The target is a winged helix-turn-helix domain-containing protein from a Rhodospirillaceae bacterium.

Target sequence: MKTSDTSTNRYKENPSQTTQILWYLKEGNTLNPLQALDMFGCFRLGARIWDIRDMGINVKTTLITTSTGKVVAEYQLQKSYIQTKMDFNN

Starting binder: MLELIKEYIKNGILKIEEDDEGNYILEFNDEELNLRLNPLVDSLEKAREVFEQAAEVVKEEIEYYSEEDRKALRAIYELFKEVAEILASQ

Computed backbone of the complex, before any changes:
Amino acid sequence: MKTSDTSTNRYKENPSQTTQILWYLKEGNTLNPLQALDMFGCFRLGARIWDIRDMGINVKTTLITTSTGKVVAEYQLQKSYIQTKMDFNN
Amino acid sequence: MLELIKEYIKNGILKIEEDDEGNYILEFNDEELNLRLNPLVDSLEKAREVFEQAAEVVKEEIEYYSEEDRKALRAIYELFKEVAEILASQ
Repeated sequence: MKTSDTSTNRYKENPSQTTQILWYLKEGNTLNPLQALDMFGCFRLGARIWDIRDMGINVKTTLITTSTGKVVAEYQLQKSYIQTKMDFNN
Repeated sequence: MLELIKEYIKNGILKIEEDDEGNYILEFNDEELNLRLNPLVDSLEKAREVFEQAAEVVKEEIEYYSEEDRKALRAIYELFKEVAEILASQ
């Protein structure tokens, strides 16, 4: 239940597509455009990846073949970025 | 097919290896752009299709890179198209 204090910045009520996608990638997941549309309603995943790179975050792009034989871009964060998270959980 | 592809392999830009089962392991990796292509295909015709489609994905991705990097992306697009044309000349 949200608080009755309405002095907060209204654009903080819902995380942006870029923020949702970044959270998903930070968990060590990969993401392609079909997944982004299904999971986040994102039609332009490449543009969201550009936003993430603009923040200074390294994003690896792998051109993969789907089961239907189509080539698509698949994105993930560099392993060194997520390695620190694993160390803290032990 | 082979002289331009051999030059790319010799310079480490492109890797093409045939495995013990007659499949082709193809690899392209640009570490500065964090961009990779690494399909496994069972024929040179499928390799051609992969490079042709990968070229089109790279072309679509160009707008999602900084102006500084776009020249490199265009060069990769041309490389993938050239490899596809060489493979088509079988």

All structures and effects on binding here are computed, and none has been tested experimentally.

### Design 1: L2→S/L40→I

L2→S/L40→I is predicted to improve binding and becomes the parent for the next design. Both positions lie in binder loops, and neither holds a steady contact with the target before or after, so the interface does not explain the gain.

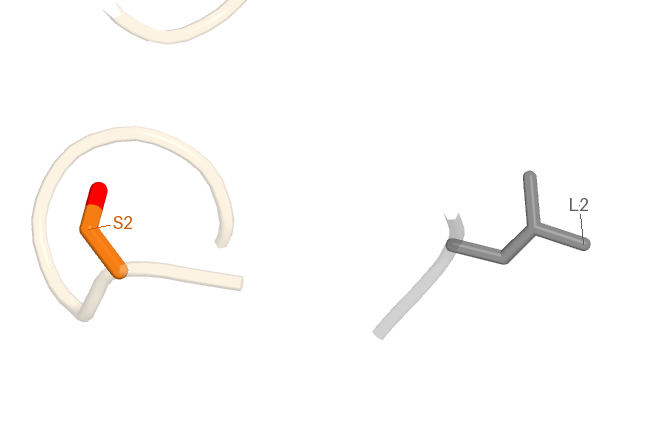
L2→S, with the old binder laid onto the new pose and no target residue near enough to draw; close-ups show old side chains in gray, new ones in orange and target residues in blue. Here and below, any dashes link polar atoms that lie close in one sampled model; the text goes by what most predictions agree on, which may be fewer bonds.

### Design 2: L37→A/R70→L

L37→A/R70→L underperforms in silico and is dropped. Position 37, on binder strand 3, touches target L63 as either leucine or alanine, while position 70 in helix 3 has no steady target contact. Alanine probably covers L63 less well, but the two substitutions are not tested separately.

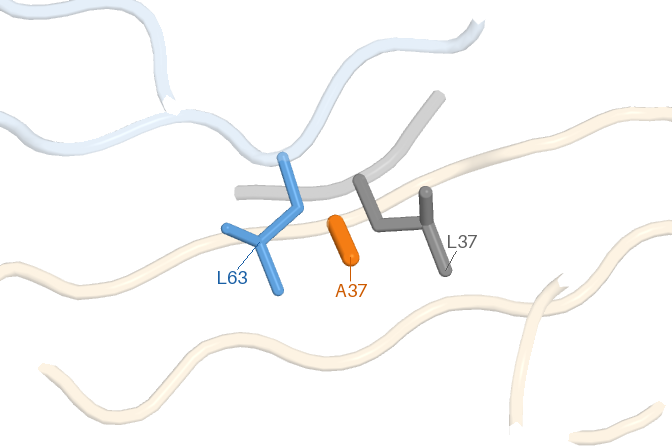
L37→A beside target L63.

### Design 3: N34→M

With N34→M, the modelled interface improves greatly, and this becomes the parent. On strand 3, asparagine lies against target K60 and hydrogen-bonds to target Q78. Methionine gives up that bond but spreads across target N58, V59, K60 and Q78, keeping the backbone hydrogen bond to target T61. Broad coverage by a flexible, nonpolar side chain seems worth more here than the polar contact.

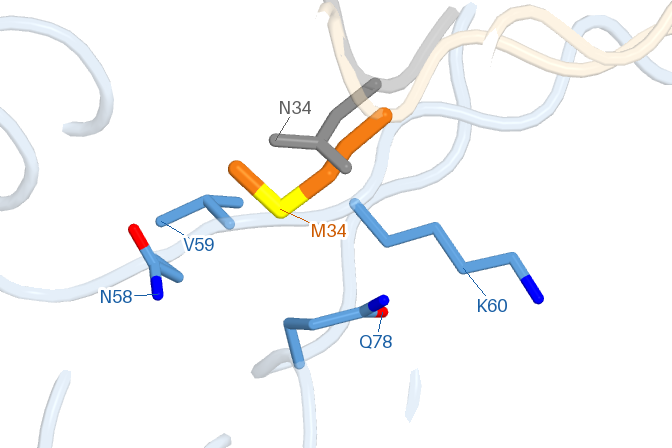
N34→M among target N58, V59, K60 and Q78.

### Design 4: L35→A

L35→A is a far poorer predicted binder, so the parent stays. Leucine rests against target T61 and L63, the residues whose backbone pairs with binder strand 3. The alanine variant cannot be placed reliably on the target, which suggests that the strand pairing needs nonpolar bulk beside it.

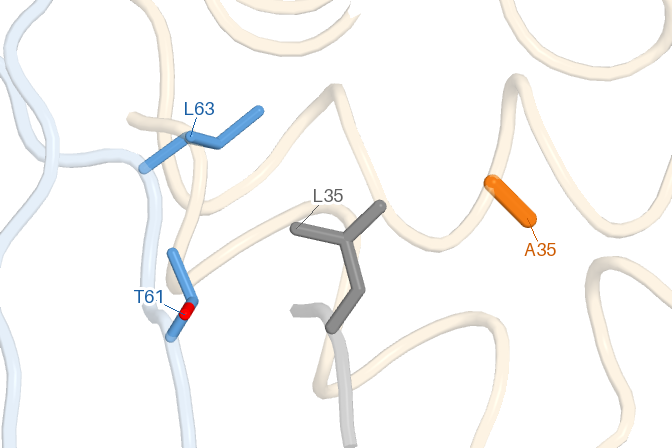
L35→A laid onto the parent's pose, with target T61 and L63.

### Design 5: L35→E

L35→E is predicted to impair binding severely and is discarded. No dependable binding mode emerges. Glutamate offers more bulk than alanine, but it would put a charge where leucine meets target T61 and L63, and burying an unpaired carboxylate is usually costly.

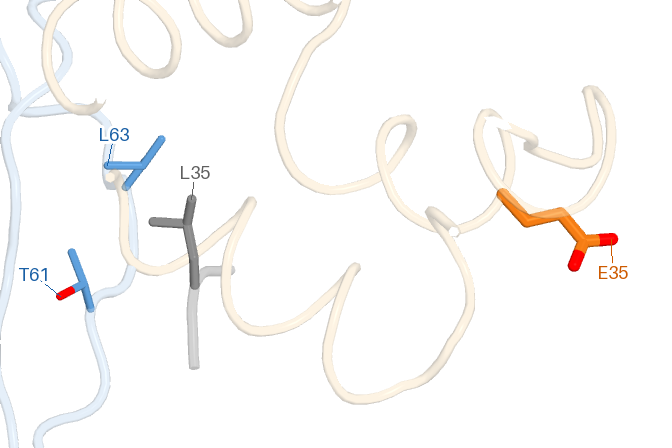
L35→E laid onto the parent's pose, near target T61 and L63.

### Design 6: A54→W

A54→W is predicted to destabilize the complex greatly, and alanine is retained. This helix 2 residue only grazes target L63 and V71, yet with tryptophan the binder's placement becomes uncertain. Light contact need not mean spare room: the large indole probably cannot fit between helix and target.

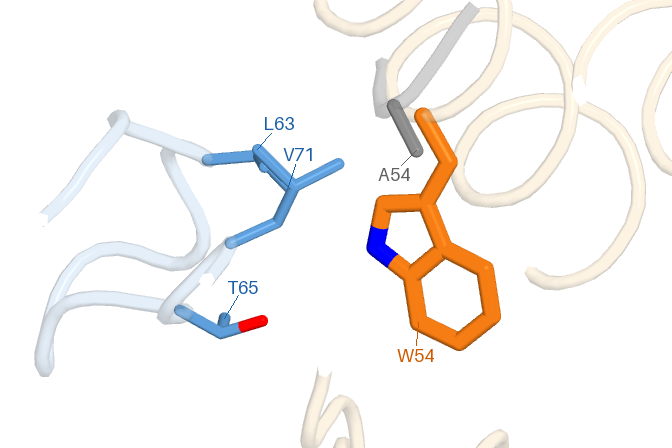
A54→W with target L63, T65 and V71.

### Design 7: Y64→F

Y64→F underperforms the parent in silico and is not kept. Either ring, at the end of binder helix 2, sits against G46 and A47 in a target helix. However, the hydrogen bond from residue 64's backbone to target R53 disappears, as does the packing of binder E61 against target Y75. The hydroxyl may help indirectly to position this end of the helix.

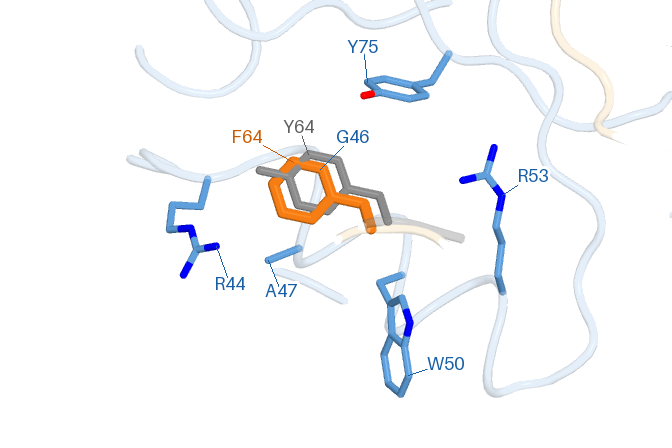
Y64→F with target residues including G46, A47, R53 and Y75.

### Design 8: M34→L/R36→S

M34→L/R36→S leaves predicted binding essentially unchanged, and the parent stands. Leucine reaches the same target residues as methionine. Serine, also on strand 3, keeps the backbone hydrogen bonds to target T61 and L63, loses arginine's contact with target T62 and removes a positive charge near target K60. The substitutions could each be neutral, or they could cancel.

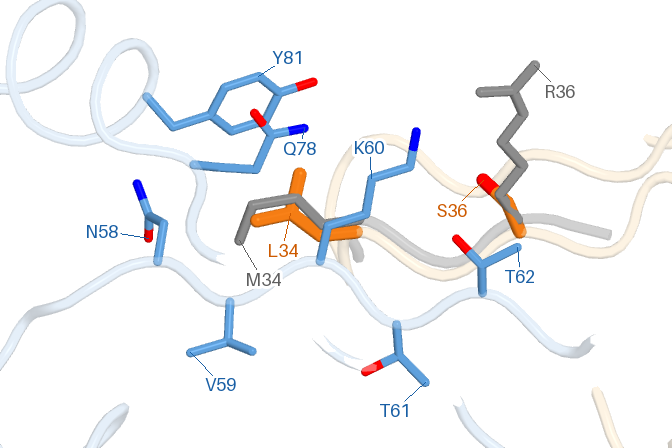
M34→L/R36→S with target N58 through T62, Q78 and Y81.

### Design 9: R36→S

R36→S alone is a better predicted binder and is carried forward. The backbone pairing survives, and relief of repulsion from target K60 may be part of what outweighs the lost contact with target T62. By comparison, M34→L appears to offset this gain in design 8, although its contacts do not show why.

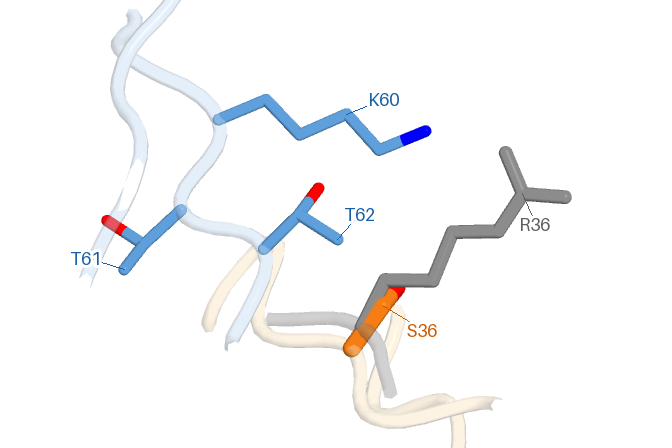
R36→S beside target K60, T61 and T62.

### Design 10: L35→A

When L35→A is made in the new parent, the modelled interface deteriorates sharply, so leucine stays. Without its contacts to target T61 and L63, the binder again finds no reliable placement. Serine at 36 evidently cannot compensate.

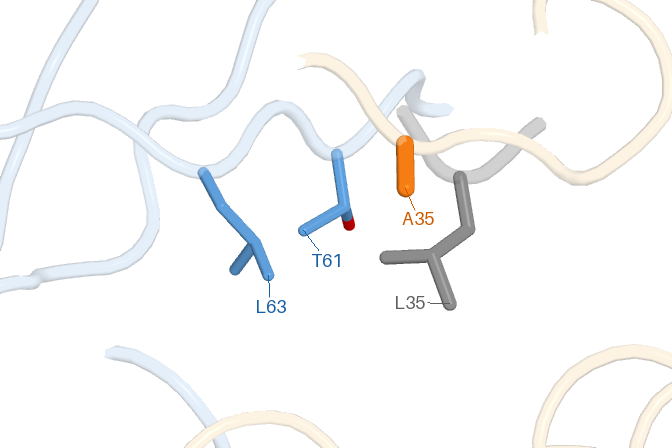
L35→A beside target T61 and L63.

### Design 11: S36→A

S36→A is predicted to impair binding severely and is dropped. Serine's steady contacts in the parent are backbone hydrogen bonds to target T61 and L63, which alanine could also make, yet no trustworthy complex emerges. The hydroxyl seems to matter beyond the removal of arginine's charge, though these contacts do not explain how.

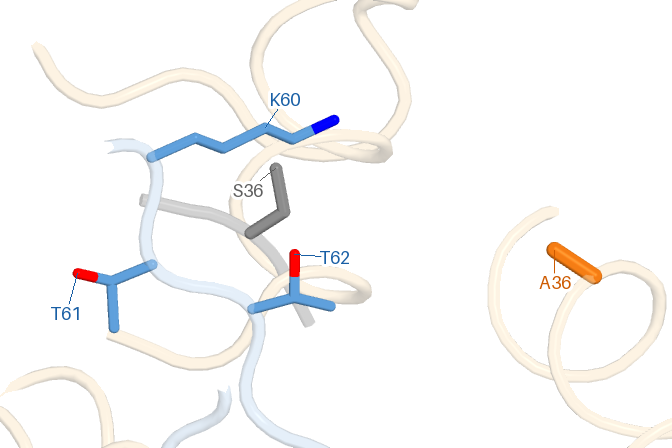
S36→A laid onto the parent's pose, with target K60, T61 and T62.

### Design 12: E61→L/E63→Y/Y64→M

E61→L/E63→Y/Y64→M underperforms badly in silico and is discarded. All three sit on binder helix 2. Leucine at 61 loses the hydrogen bond to target Y75 and only brushes the surface, tyrosine at 63 loses the salt bridge to target R44, and methionine at 64 reaches target G46 but no longer A47. Any of these losses could contribute.

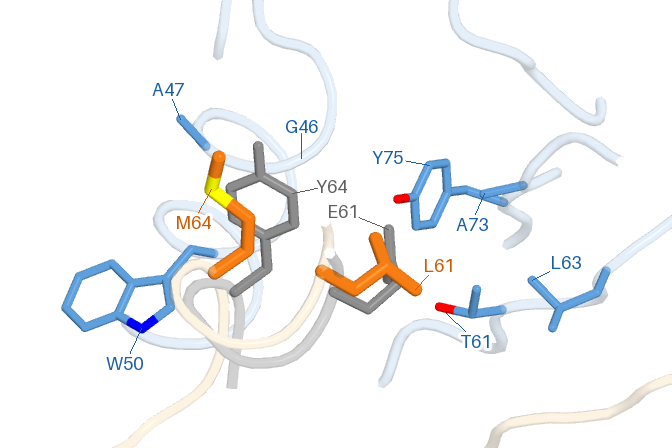
Y64→M and E61→L with target residues including G46, A47, T61, L63 and Y75.

### Design 13: E61→D

E61→D is a poorer predicted binder, so glutamate remains. Aspartate still hydrogen-bonds to target Y75 but no longer lies against it. Binder V57 also loses target L63, and the backbone of binder Y64 loses its bond to target R53. With charge preserved, the likely issue is reach: a shorter side chain may force the helix to shift.

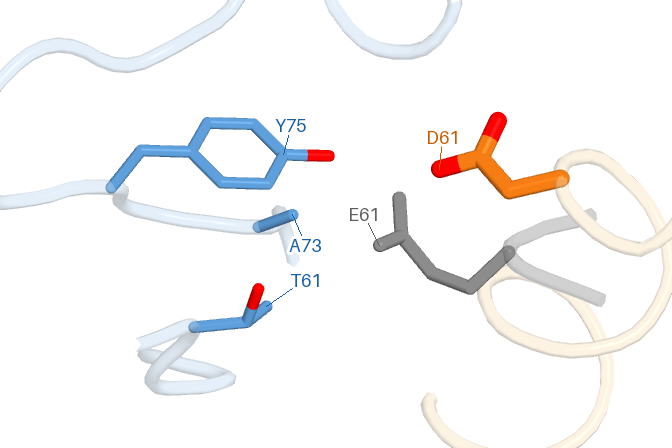
E61→D with target T61, A73 and Y75.

### Design 14: V57→F

V57→F is predicted to destabilize the complex and is not adopted. Valine, on helix 2, fits against target L63 and V71, whereas phenylalanine meets target T61, L63 and A73. Binder V50 picks up target V71, but binder E61 loses its hold on target Y75 and binder E63 its salt bridge to target R44. The larger ring seems to gain contacts by displacing useful ones farther along the helix.

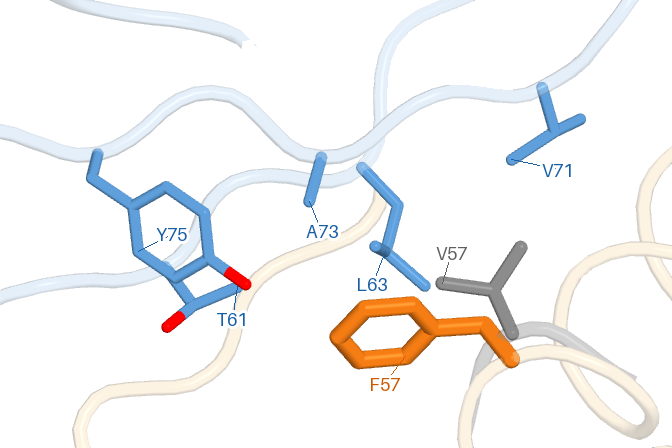
V57→F among target T61, L63, V71, A73 and Y75.

### Design 15: M34→K

With M34→K, the modelled interface deteriorates greatly, and methionine stays. Lysine keeps the backbone bond to target T61 and touches target K60 and Q78, but loses N58 and V59. Length and flexibility are apparently insufficient, and a positive tip is probably unwelcome beside target K60.

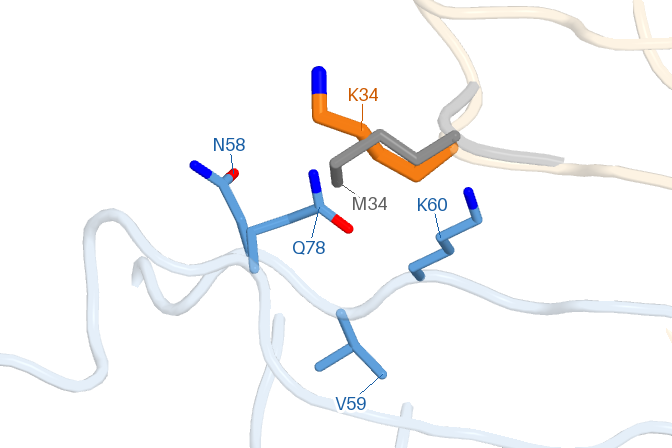
M34→K among target N58, V59, K60 and Q78.

### Design 16: E61→S

E61→S gives a far poorer predicted binder and is set aside. Serine makes no lasting target contact, so both the bond to target Y75 and the packing against it vanish. The backbone bond from binder Y64 to target R53 goes too. This fits the argument from reach, since aspartate keeps part of the interaction and suffers less.

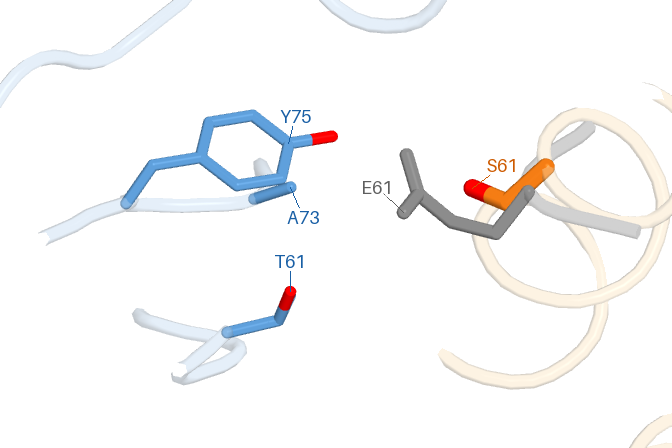
E61→S with target T61, A73 and Y75.

### Design 17: L37→Y/E49→D/E78→L

L37→Y/E49→D/E78→L outperforms the parent in silico and replaces it. Tyrosine keeps leucine's contact with target L63, extends to target V71 and hydrogen-bonds to target T65. Nearby, binder V50 gains target V71 while binder L35 loses target L63.

Binder D49 in helix 2 only skims target G69, and position 78 in helix 3 still has no steady target contact. Tyrosine suits a nonpolar patch with a polar rim, but no design isolates its share of the gain.

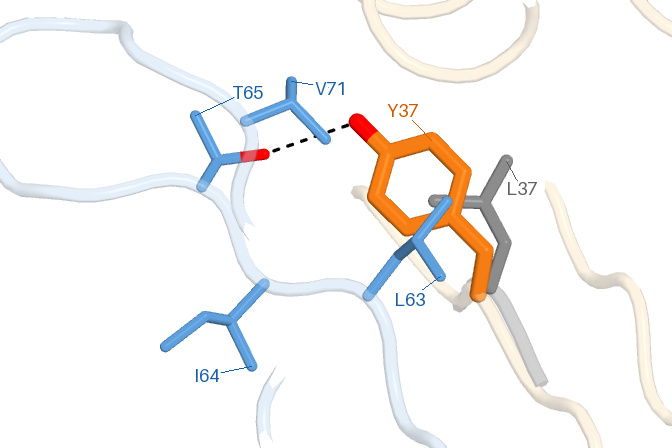
L37→Y with target L63, I64, T65 and V71.

### Design 18: S36→L

S36→L is predicted to impair binding, so serine is retained. In this parent, serine hydrogen-bonds to target K60. Leucine trades that bond for packing against target K60 and T62, while the backbone pairing holds and binder L35 regains target L63. Taken with arginine and alanine, this suggests that position 36 prefers a small, uncharged polar side chain.

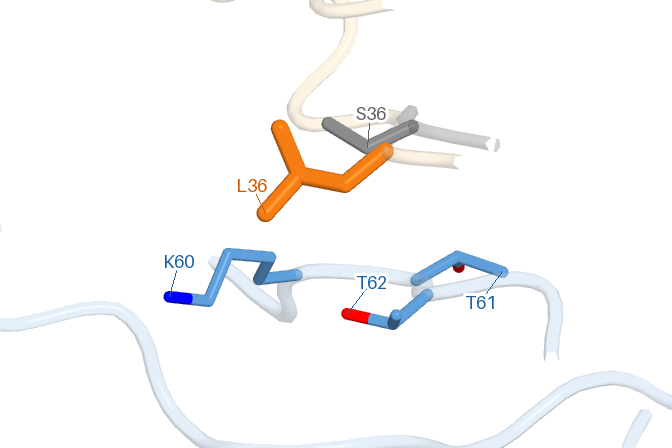
S36→L beside target K60, T61 and T62.

### Design 19: E61→K/E63→N/Y65→D

E61→K/E63→N/Y65→D is predicted to destabilize the complex greatly and is dropped. Lysine at 61 leaves target Y75 for a hydrogen bond to target T61 and brings positive charge near target R53. Asparagine at 63 loses the salt bridge to target R44.

In the following loop, tyrosine at 65 lies against target R53 and hydrogen-bonds to it, whereas aspartate forms a salt bridge with it and touches target W50. Strand 3 also gains contacts with target L63 and I64. Losing the helix's glutamates plausibly outweighs these gains, though the effects cannot be separated.

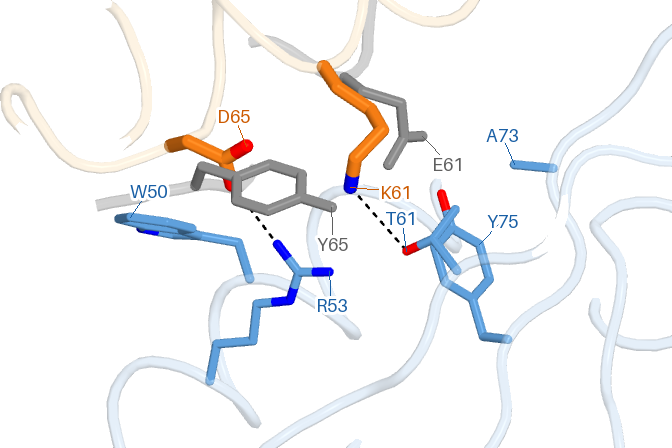
E61→K and Y65→D with target W50, R53, T61, A73 and Y75.

### The final binder and what the predictions favor

Design 17 is the best overall and a far better predicted binder than the start, with a confidently modelled interface. It carries L2→S/N34→M/R36→S/L37→Y/L40→I/E49→D/E78→L.

Final binder: MSELIKEYIKNGILKIEEDDEGNYILEFNDEELMLSYNPIVDSLEKARDVFEQAAEVVKEEIEYYSEEDRKALRAIYLLFKEVAEILASQ

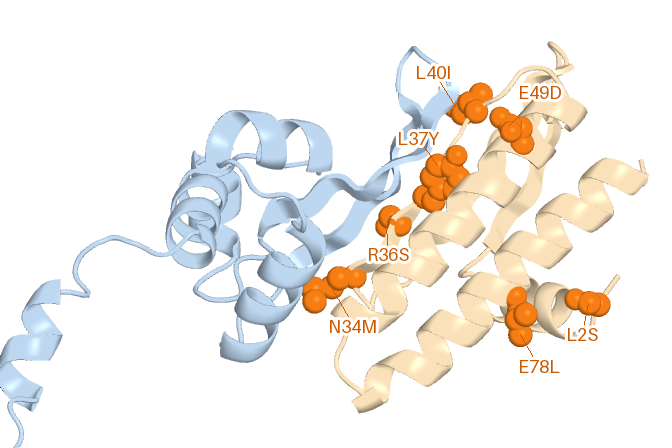
The final complex, with the target in pale blue, the binder in pale orange and side chains that differ from the start as orange spheres.

The predictions favor a binder strand that pairs with the target backbone at T61 and L63. Along it, they prefer methionine at 34 to cover target N58 through K60 and Q78, leucine at 35 against target T61, and a small polar serine at 36 beside target K60. Tyrosine at 37 fits target L63, T65 and V71, though its support comes from a combined substitution.

On helix 2, they favor compact nonpolar residues at 54 and 57, facing target L63 and V71. Binder Q53 hydrogen-bonds to the target backbone at G69 and V71 but is never varied. Position 61 does best with glutamate, long enough to both bond to and lie against target Y75, and position 64 with tyrosine over target G46 and A47. Binder E63 and Y65 engage target R44 and R53 respectively, though neither is tested alone.

The models disfavor shrinking or charging position 35, adding aromatic bulk at 54 or 57, shortening 61, removing the hydroxyl at 36 or 64, and placing positive charge near target K60 or, less certainly, target R53.